Antibody variants against the immunity protein Imm1

The target is Imm1, an immunity protein from Actinomycetes, or possibly one domain of it. The site spans strands and adjoining loops, mixing charged and hydrophobic side chains.

Target sequence: MVTFDAYFDPEHREPVALSTSAQVDELLNQMVAEAESPEVEVGLVAQLERKDDDGWSVLQFGVRAAATMCGFVGYMAKGEPSTISDNGGTSPEPVAYDYQTHEREVPTNAEITWPTVRQAVHDYVASGGARPDGVRWREVTY

Starting antibody Fv: VH: QITLKESGPTLVKPTQTLTLTCTVSGFSVKNRRINWIRQPPGKALEWLGVIRYGDKKIYNAAFMSRLTITKDNSKNQVVLTMNNMDPVDTATYYCARIVQTDFIKKEFYWGQGTLVTVSS VL: DIQMTQSPSSLSASVGDRVTITCKASQDISDELAWYQQKPGKAPKLLIYDADTLQTGVPDRFSGSGYGTDFTFTISSLQPEDIATYFCQQYYSFPLTFGQGTKLEIK

Folding the sequences together gives this model.
Amino acid sequence: MVTFDAYFDPEHREPVALSTSAQVDELLNQMVAEAESPEVEVGLVAQLERKDDDGWSVLQFGVRAAATMCGFVGYMAKGEPSTISDNGGTSPEPVAYDYQTHEREVPTNAEITWPTVRQAVHDYVASGGARPDGVRWREVTY
Amino acid sequence: QITLKESGPTLVKPTQTLTLTCTVSGFSVKNRRINWIRQPPGKALEWLGVIRYGDKKIYNAAFMSRLTITKDNSKNQVVLTMNNMDPVDTATYYCARIVQTDFIKKEFYWGQGTLVTVSS
Amino acid sequence: DIQMTQSPSSLSASVGDRVTITCKASQDISDELAWYQQKPGKAPKLLIYDADTLQTGVPDRFSGSGYGTDFTFTISSLQPEDIATYFCQQYYSFPLTFGQGTKLEIK
Repeated sequence: MVTFDAYFDPEHREPVALSTSAQVDELLNQMVAEAESPEVEVGLVAQLERKDDDGWSVLQFGVRAAATMCGFVGYMAKGEPSTISDNGGTSPEPVAYDYQTHEREVPTNAEITWPTVRQAVHDYVASGGARPDGVRWREVTY
Repeated sequence: QITLKESGPTLVKPTQTLTLTCTVSGFSVKNRRINWIRQPPGKALEWLGVIRYGDKKIYNAAFMSRLTITKDNSKNQVVLTMNNMDPVDTATYYCARIVQTDFIKKEFYWGQGTLVTVSS
Repeated sequence: DIQMTQSPSSLSASVGDRVTITCKASQDISDELAWYQQKPGKAPKLLIYDADTLQTGVPDRFSGSGYGTDFTFTISSLQPEDIATYFCQQYYSFPLTFGQGTKLEIK
């Protein structure tokens, strides 16, 4: 059973250990509840990290209460190109997400449905840190 | 084109209240963060606080008893108010923003700074 | 609060020298550290972020390294225009904190 470090609350930087589907649901439900709060007009971000003797991977993901609930997923791993979700759209307009000590801007064409984000987080944990299959990915270039 | 500009320079007498305005262009402050940071002459930078979404704020504990940060969305401005000013509060004051635009790339925006002098 | 301890506090070097400045965090900050250059009367200028990523437009004689608590900033070949104060900043957790600075002078 692989244990991940989970980061969500920018005021409590210490990570929370996460390894089970129930703990994933708890985190995701917390994110949705906060994102649905009337004063929250931005997206919210969480991150899961795994590292051990074999390598490391990171899944960064968000939730935003738009007209419908949406979000994004980003994946990084040792020796692999960084990738982000891709909704097939053309707009690169930045959307604000709030994360840790700084903002995260996500291009509009990277936002996907919340059910897809939710499943991707579950798949990441269940696989022990592999990139989820149910997401359309594109490479992030500089 | 993103820019941040502090109002001033300002001369304030001891015990008076400082009000500084950060005027922002290139993005809306409504849903975005603005930090306030100061630098006393010849000394290290000190982070004062940040205003976030929903007017949520995080203040440096050393200043929180006399510090207020607010937004004026209609003017796209962020306002710093600091009560009971003292000569030790003499510093250059900056507004700043840190934003991650993808996994690796970050942008750090600083205003040019404004000198606040506290003396009788 | 995370304390950032910088050394040396001042440094004198000749044009062409390799200059090294260190910054130590009081706790693990991952790679979330920036290096700034500040000239008298001016706002800080970002040189390096995430410990080792060079900001666009910054000459490649500037570099950074480190992870966790120990960080190094290097100028590979000092130039006359590099006279300034250099300082680090962590953005791992609130409150954001800064090193006290290293004043760099040319001999």

H: and L: mark the antibody's heavy and light chains, and unprefixed residues belong to the target. Numbering is sequential along each chain. All structures, and all judgments of how an edit affects binding, are computed rather than measured. Each variant is compared with its parent, the best design so far.

Problem: What does H:p.Phe103Leu, in CDR-H3, do to the starting design?

Solution: It is predicted to be highly beneficial, and the variant becomes the parent. Leucine keeps the ring's contacts with Gln60, Gly74 and Met76, trading Tyr75 and Ser82 for Ile84 and Val140. Neighbouring H:Asp102 leaves Tyr142 but gains a backbone hydrogen bond with Glu105 and a salt bridge with Arg138. A smaller hydrophobic side chain may let the loop settle better.

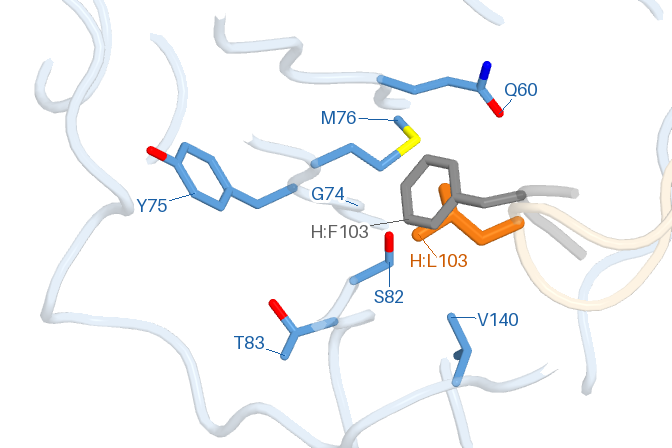
H:p.Phe103Leu, with the old side chain gray, the new one orange and target residues including Gln60, Met76 and Val140 blue. Only one of the repeated predictions is pictured each time, with dashes for its possible hydrogen bonds; the discussion ignores those that don't recur across predictions.

Problem: How does H:p.Val99Thr, also in CDR-H3, fare?

Solution: This edit is predicted to be severely damaging. Valine lies against the strand residues Glu103, Arg104 and Glu105. Threonine is similar in shape but more polar, which may be costly here. The variant cannot be placed reliably, however, so its contacts are unknown.

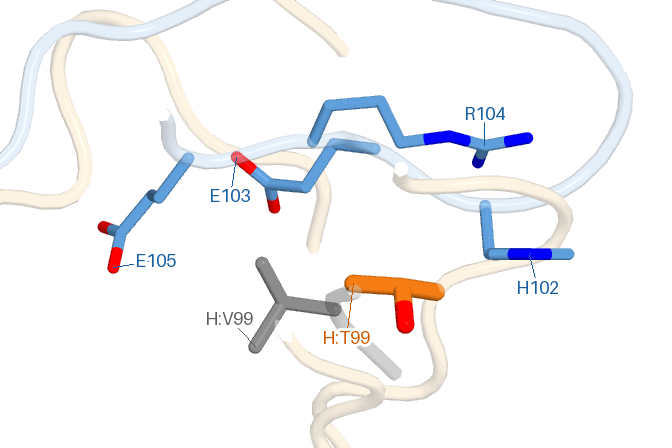
H:p.Val99Thr, laid onto the parent's pose beside His102, Glu103, Arg104 and Glu105.

Problem: What follows from H:p.Gln100Arg, one position along?

Solution: It is predicted to be strongly deleterious. Glutamine hydrogen-bonds to Gln60, rests against Arg104 and pairs its backbone with those of Glu103 and Glu105. A longer, positive side chain might be repelled by Arg104, but the modelled complex is too uncertain to confirm this.

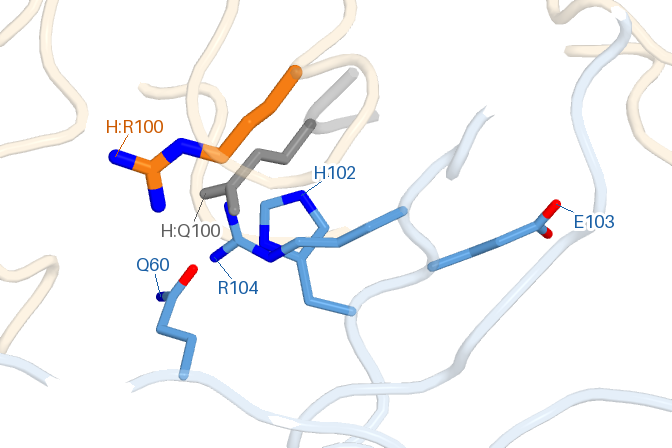
H:p.Gln100Arg with Gln60, His102, Glu103 and Arg104.

Problem: In CDR-H2, what is the effect of H:p.Tyr53Ser?

Solution: Serine is predicted to be harmful. Tyrosine covers Val40, Val42 and Asp98, whereas serine keeps Val42 and hydrogen-bonds to Asp98 but loses Val40. H:Ile104 also leaves Met76 and Ser82. The lost packing apparently outweighs the polar gains, including a salt bridge between H:Arg52 and Glu11.

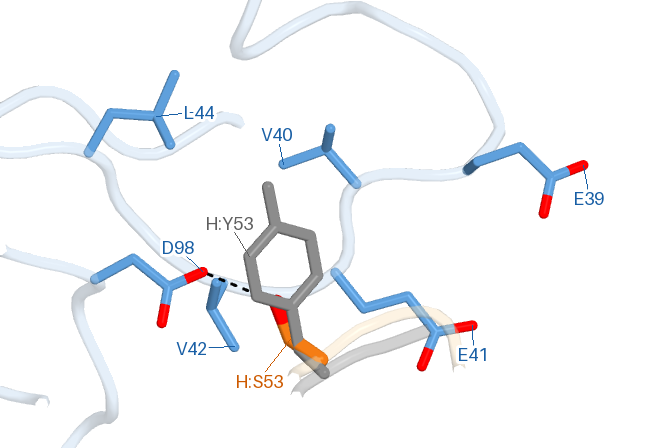
H:p.Tyr53Ser near Val40, Val42 and Asp98.

Problem: In CDR-H1, how does H:p.Arg32Lys compare with the parent?

Solution: The exchange is predicted to be very damaging. Arginine contacts Ala96 and Glu103 and forms a salt bridge with Glu105, while lysine retains only Glu103. H:Asp102 also loses its bonds to Glu105 and Arg138. Positive charge seems insufficient without arginine's reach and broad guanidinium group.

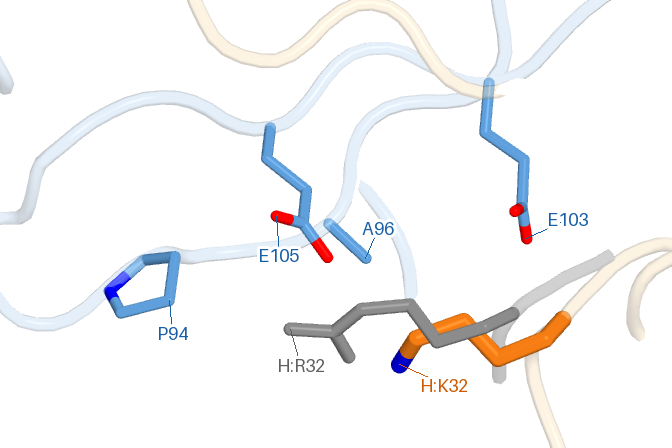
H:p.Arg32Lys with Pro94, Ala96, Glu103 and Glu105.

Problem: What about H:p.Arg32Ile at the same position?

Solution: Isoleucine is predicted to be highly deleterious too. It likewise touches only Glu103, and small packing gains elsewhere come with the loss of the backbone bond between H:Asp102 and Glu105. Both replacements give up the Glu105 salt bridge and the Ala96 contact, suggesting that these matter.

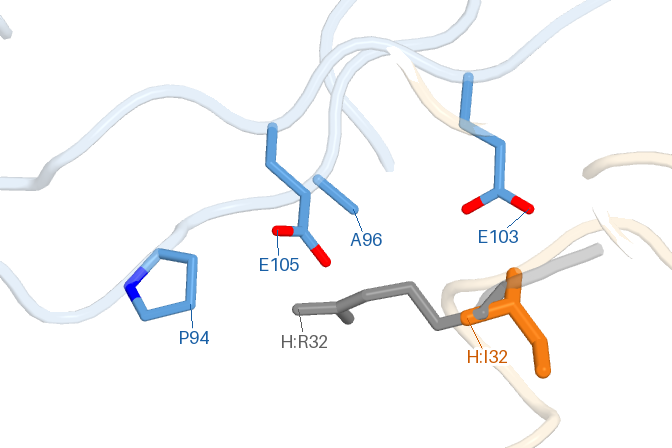
H:p.Arg32Ile beside Pro94, Ala96, Glu103 and Glu105.

Problem: Back in CDR-H3, what does H:p.Ile104Lys do?

Solution: It is predicted to be advantageous and is carried into a new parent. Isoleucine touches Met76, Ser82, Val140, Thr141 and Tyr142, and lysine keeps only Met76. Nearby, H:Thr101 gains a backbone hydrogen bond to Arg104, and H:Asp102 exchanges Glu105 and Arg138 for Ser82 and Tyr142. The benefit may come from this rearrangement of the loop's contacts.

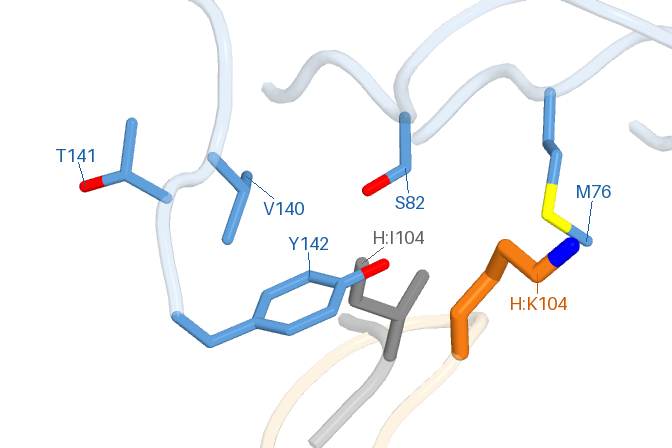
H:p.Ile104Lys among Met76, Ser82, Val140, Thr141 and Tyr142.

Problem: How does this parent respond to H:p.Lys104Gly?

Solution: Glycine is predicted to be very harmful. It loses Met76 and only grazes Tyr142, while H:Asp102 and H:Lys105 both part from that tyrosine. Removing the side chain probably costs packing and loosens the loop.

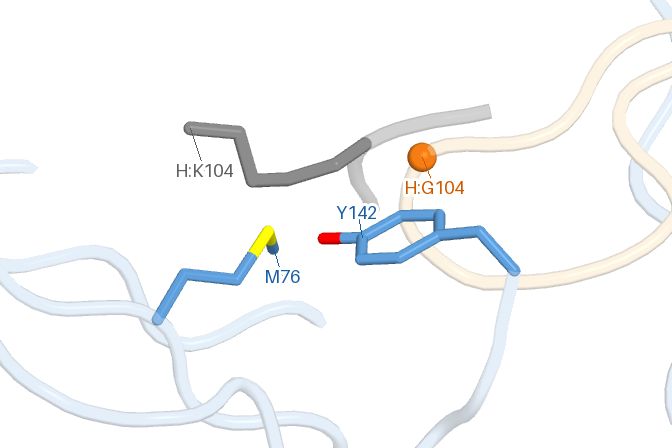
H:p.Lys104Gly with Met76 and Tyr142.

Problem: What happens with H:p.Asp102Met, in the same loop?

Solution: The edit is predicted to be strongly deleterious. Aspartate hydrogen-bonds to Ser82 and sits against Val140 and Tyr142, but methionine keeps only Tyr142. This spot seems to suit a short hydrogen-bond acceptor better than a long nonpolar chain.

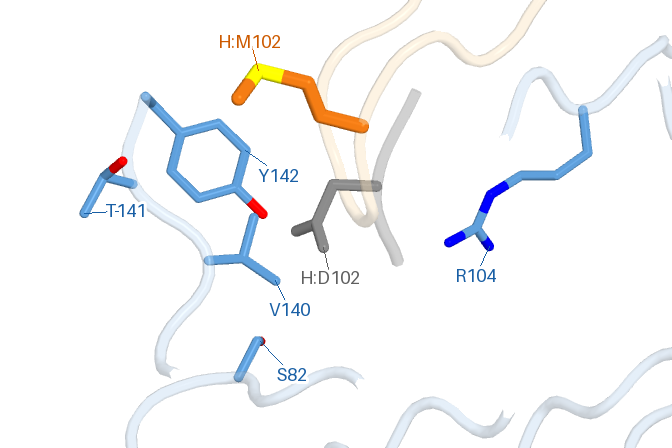
H:p.Asp102Met near Ser82, Val140 and Tyr142.

Problem: What does adding a methyl group to CDR-H2 through H:p.Gly54Ala do?

Solution: It is predicted to be neutral, so the parent stays. Both residues merely brush Glu39, which presumably leaves the methyl little to gain or disturb.

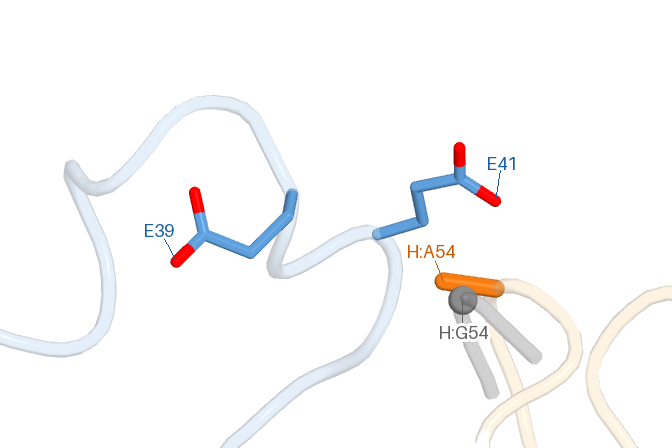
H:p.Gly54Ala beside Glu39 and Glu41.

Problem: How does H:p.Lys104Trp, in CDR-H3, turn out?

Solution: Tryptophan is predicted to be severely damaging. It keeps Met76, adds Val58, Gln60 and Tyr142, and hydrogen-bonds to Ser82. Yet H:Asp102 loses Ser82 and Tyr142, and H:Thr101 loses its bond to Arg104. The bulky ring appears to win contacts at its neighbours' expense.

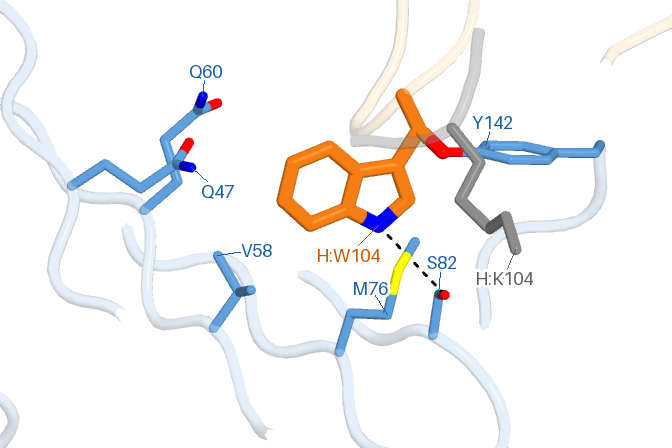
H:p.Lys104Trp among Val58, Gln60, Met76, Ser82 and Tyr142.

Problem: In CDR-H1, what comes of H:p.Asn31Ile?

Solution: The edit is predicted to be tolerated, with no real change, and is not kept. Asparagine touches Val42, and isoleucine adds Glu41 and Ala96. The contacts do not explain why this extra packing brings no gain.

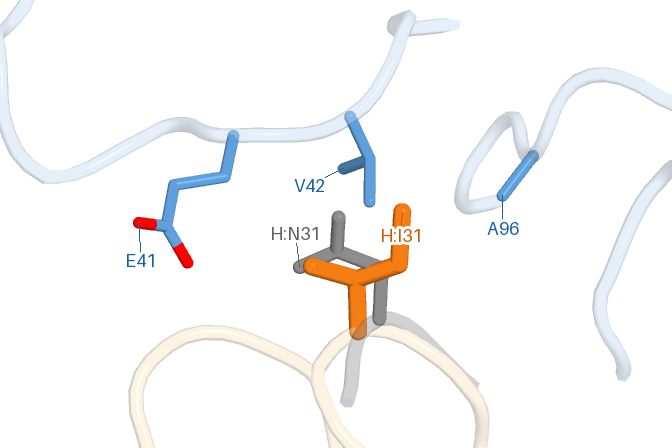
H:p.Asn31Ile with Glu41, Val42 and Ala96.

Problem: And what of H:p.Asn31His?

Solution: Histidine is predicted to be harmless but no improvement, leaving the parent unchanged. It retains Val42 and adds Glu41. With amide, branched and aromatic side chains faring alike, this position seems permissive.

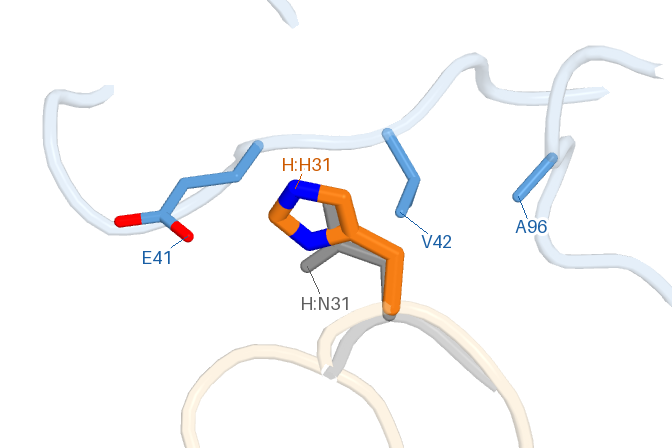
H:p.Asn31His beside Glu41, Val42 and Ala96.

Problem: What is the effect of H:p.Arg33Met, also in CDR-H1?

Solution: It is predicted to be helpful and is kept. Methionine preserves the packing and backbone hydrogen bond with Glu103, but gives up arginine's salt bridge with Asp98 and its bonds to the Gln100 and Thr101 backbones. His102 loses packing from H:Ile98 and H:Lys106 while gaining hydrogen bonds with L:Glu32 and the L:Tyr91 backbone. These new bonds, or a lower cost of burying an uncharged side chain, may explain the gain.

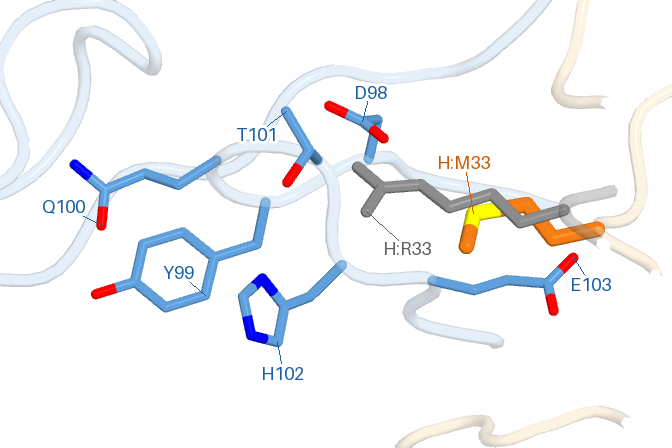
H:p.Arg33Met near Asp98, Thr101, His102 and Glu103.

The best design overall combines H:p.Phe103Leu, H:p.Ile104Lys and H:p.Arg33Met, and is predicted to be far better than the start. In its confidently modelled interface, H:Lys104 also touches Ser82 and hydrogen-bonds to the Glu80 backbone.

Final sequence: VH: QITLKESGPTLVKPTQTLTLTCTVSGFSVKNRMINWIRQPPGKALEWLGVIRYGDKKIYNAAFMSRLTITKDNSKNQVVLTMNNMDPVDTATYYCARIVQTDLKKKEFYWGQGTLVTVSS VL: DIQMTQSPSSLSASVGDRVTITCKASQDISDELAWYQQKPGKAPKLLIYDADTLQTGVPDRFSGSGYGTDFTFTISSLQPEDIATYFCQQYYSFPLTFGQGTKLEIK

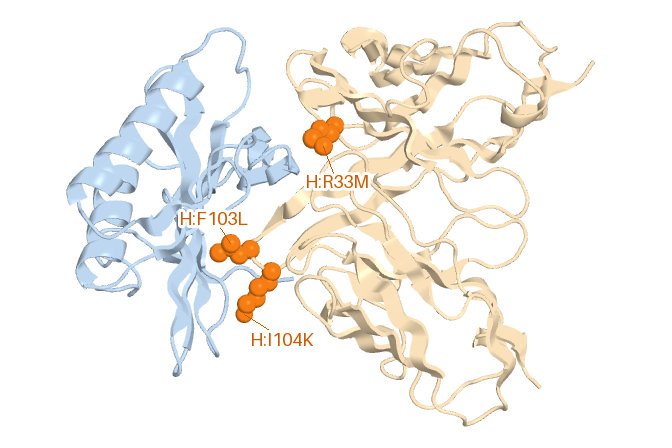
The whole final complex, with the target pale blue, the antibody pale orange and side chains that differ from the start as orange spheres.

Against this target, the predictions favor a CDR-H3 that pairs with the strand from Glu103 to Glu105, using nonpolar H:Val99 for packing and uncharged H:Gln100 for hydrogen bonds. They favor arginine at H:32 facing Glu105, while H:Arg52, H:Arg97 and L:Glu32 supply further salt bridges whose importance is untested. Further along CDR-H3, they prefer a short acceptor at H:102 for Ser82, leucine over phenylalanine at H:103, and a long, flexible lysine at H:104 beside Met76. Methionine is preferred to arginine at H:33, and H:31 and H:54 accept the replacements tried.

The predictions argue against shrinking H:Tyr53 to serine, putting glycine or tryptophan at H:104, or assuming that similar charge or shape makes a safe replacement for H:Arg32 or H:Val99. They also caution against adding contacts at one position at the cost of its neighbours' hydrogen bonds.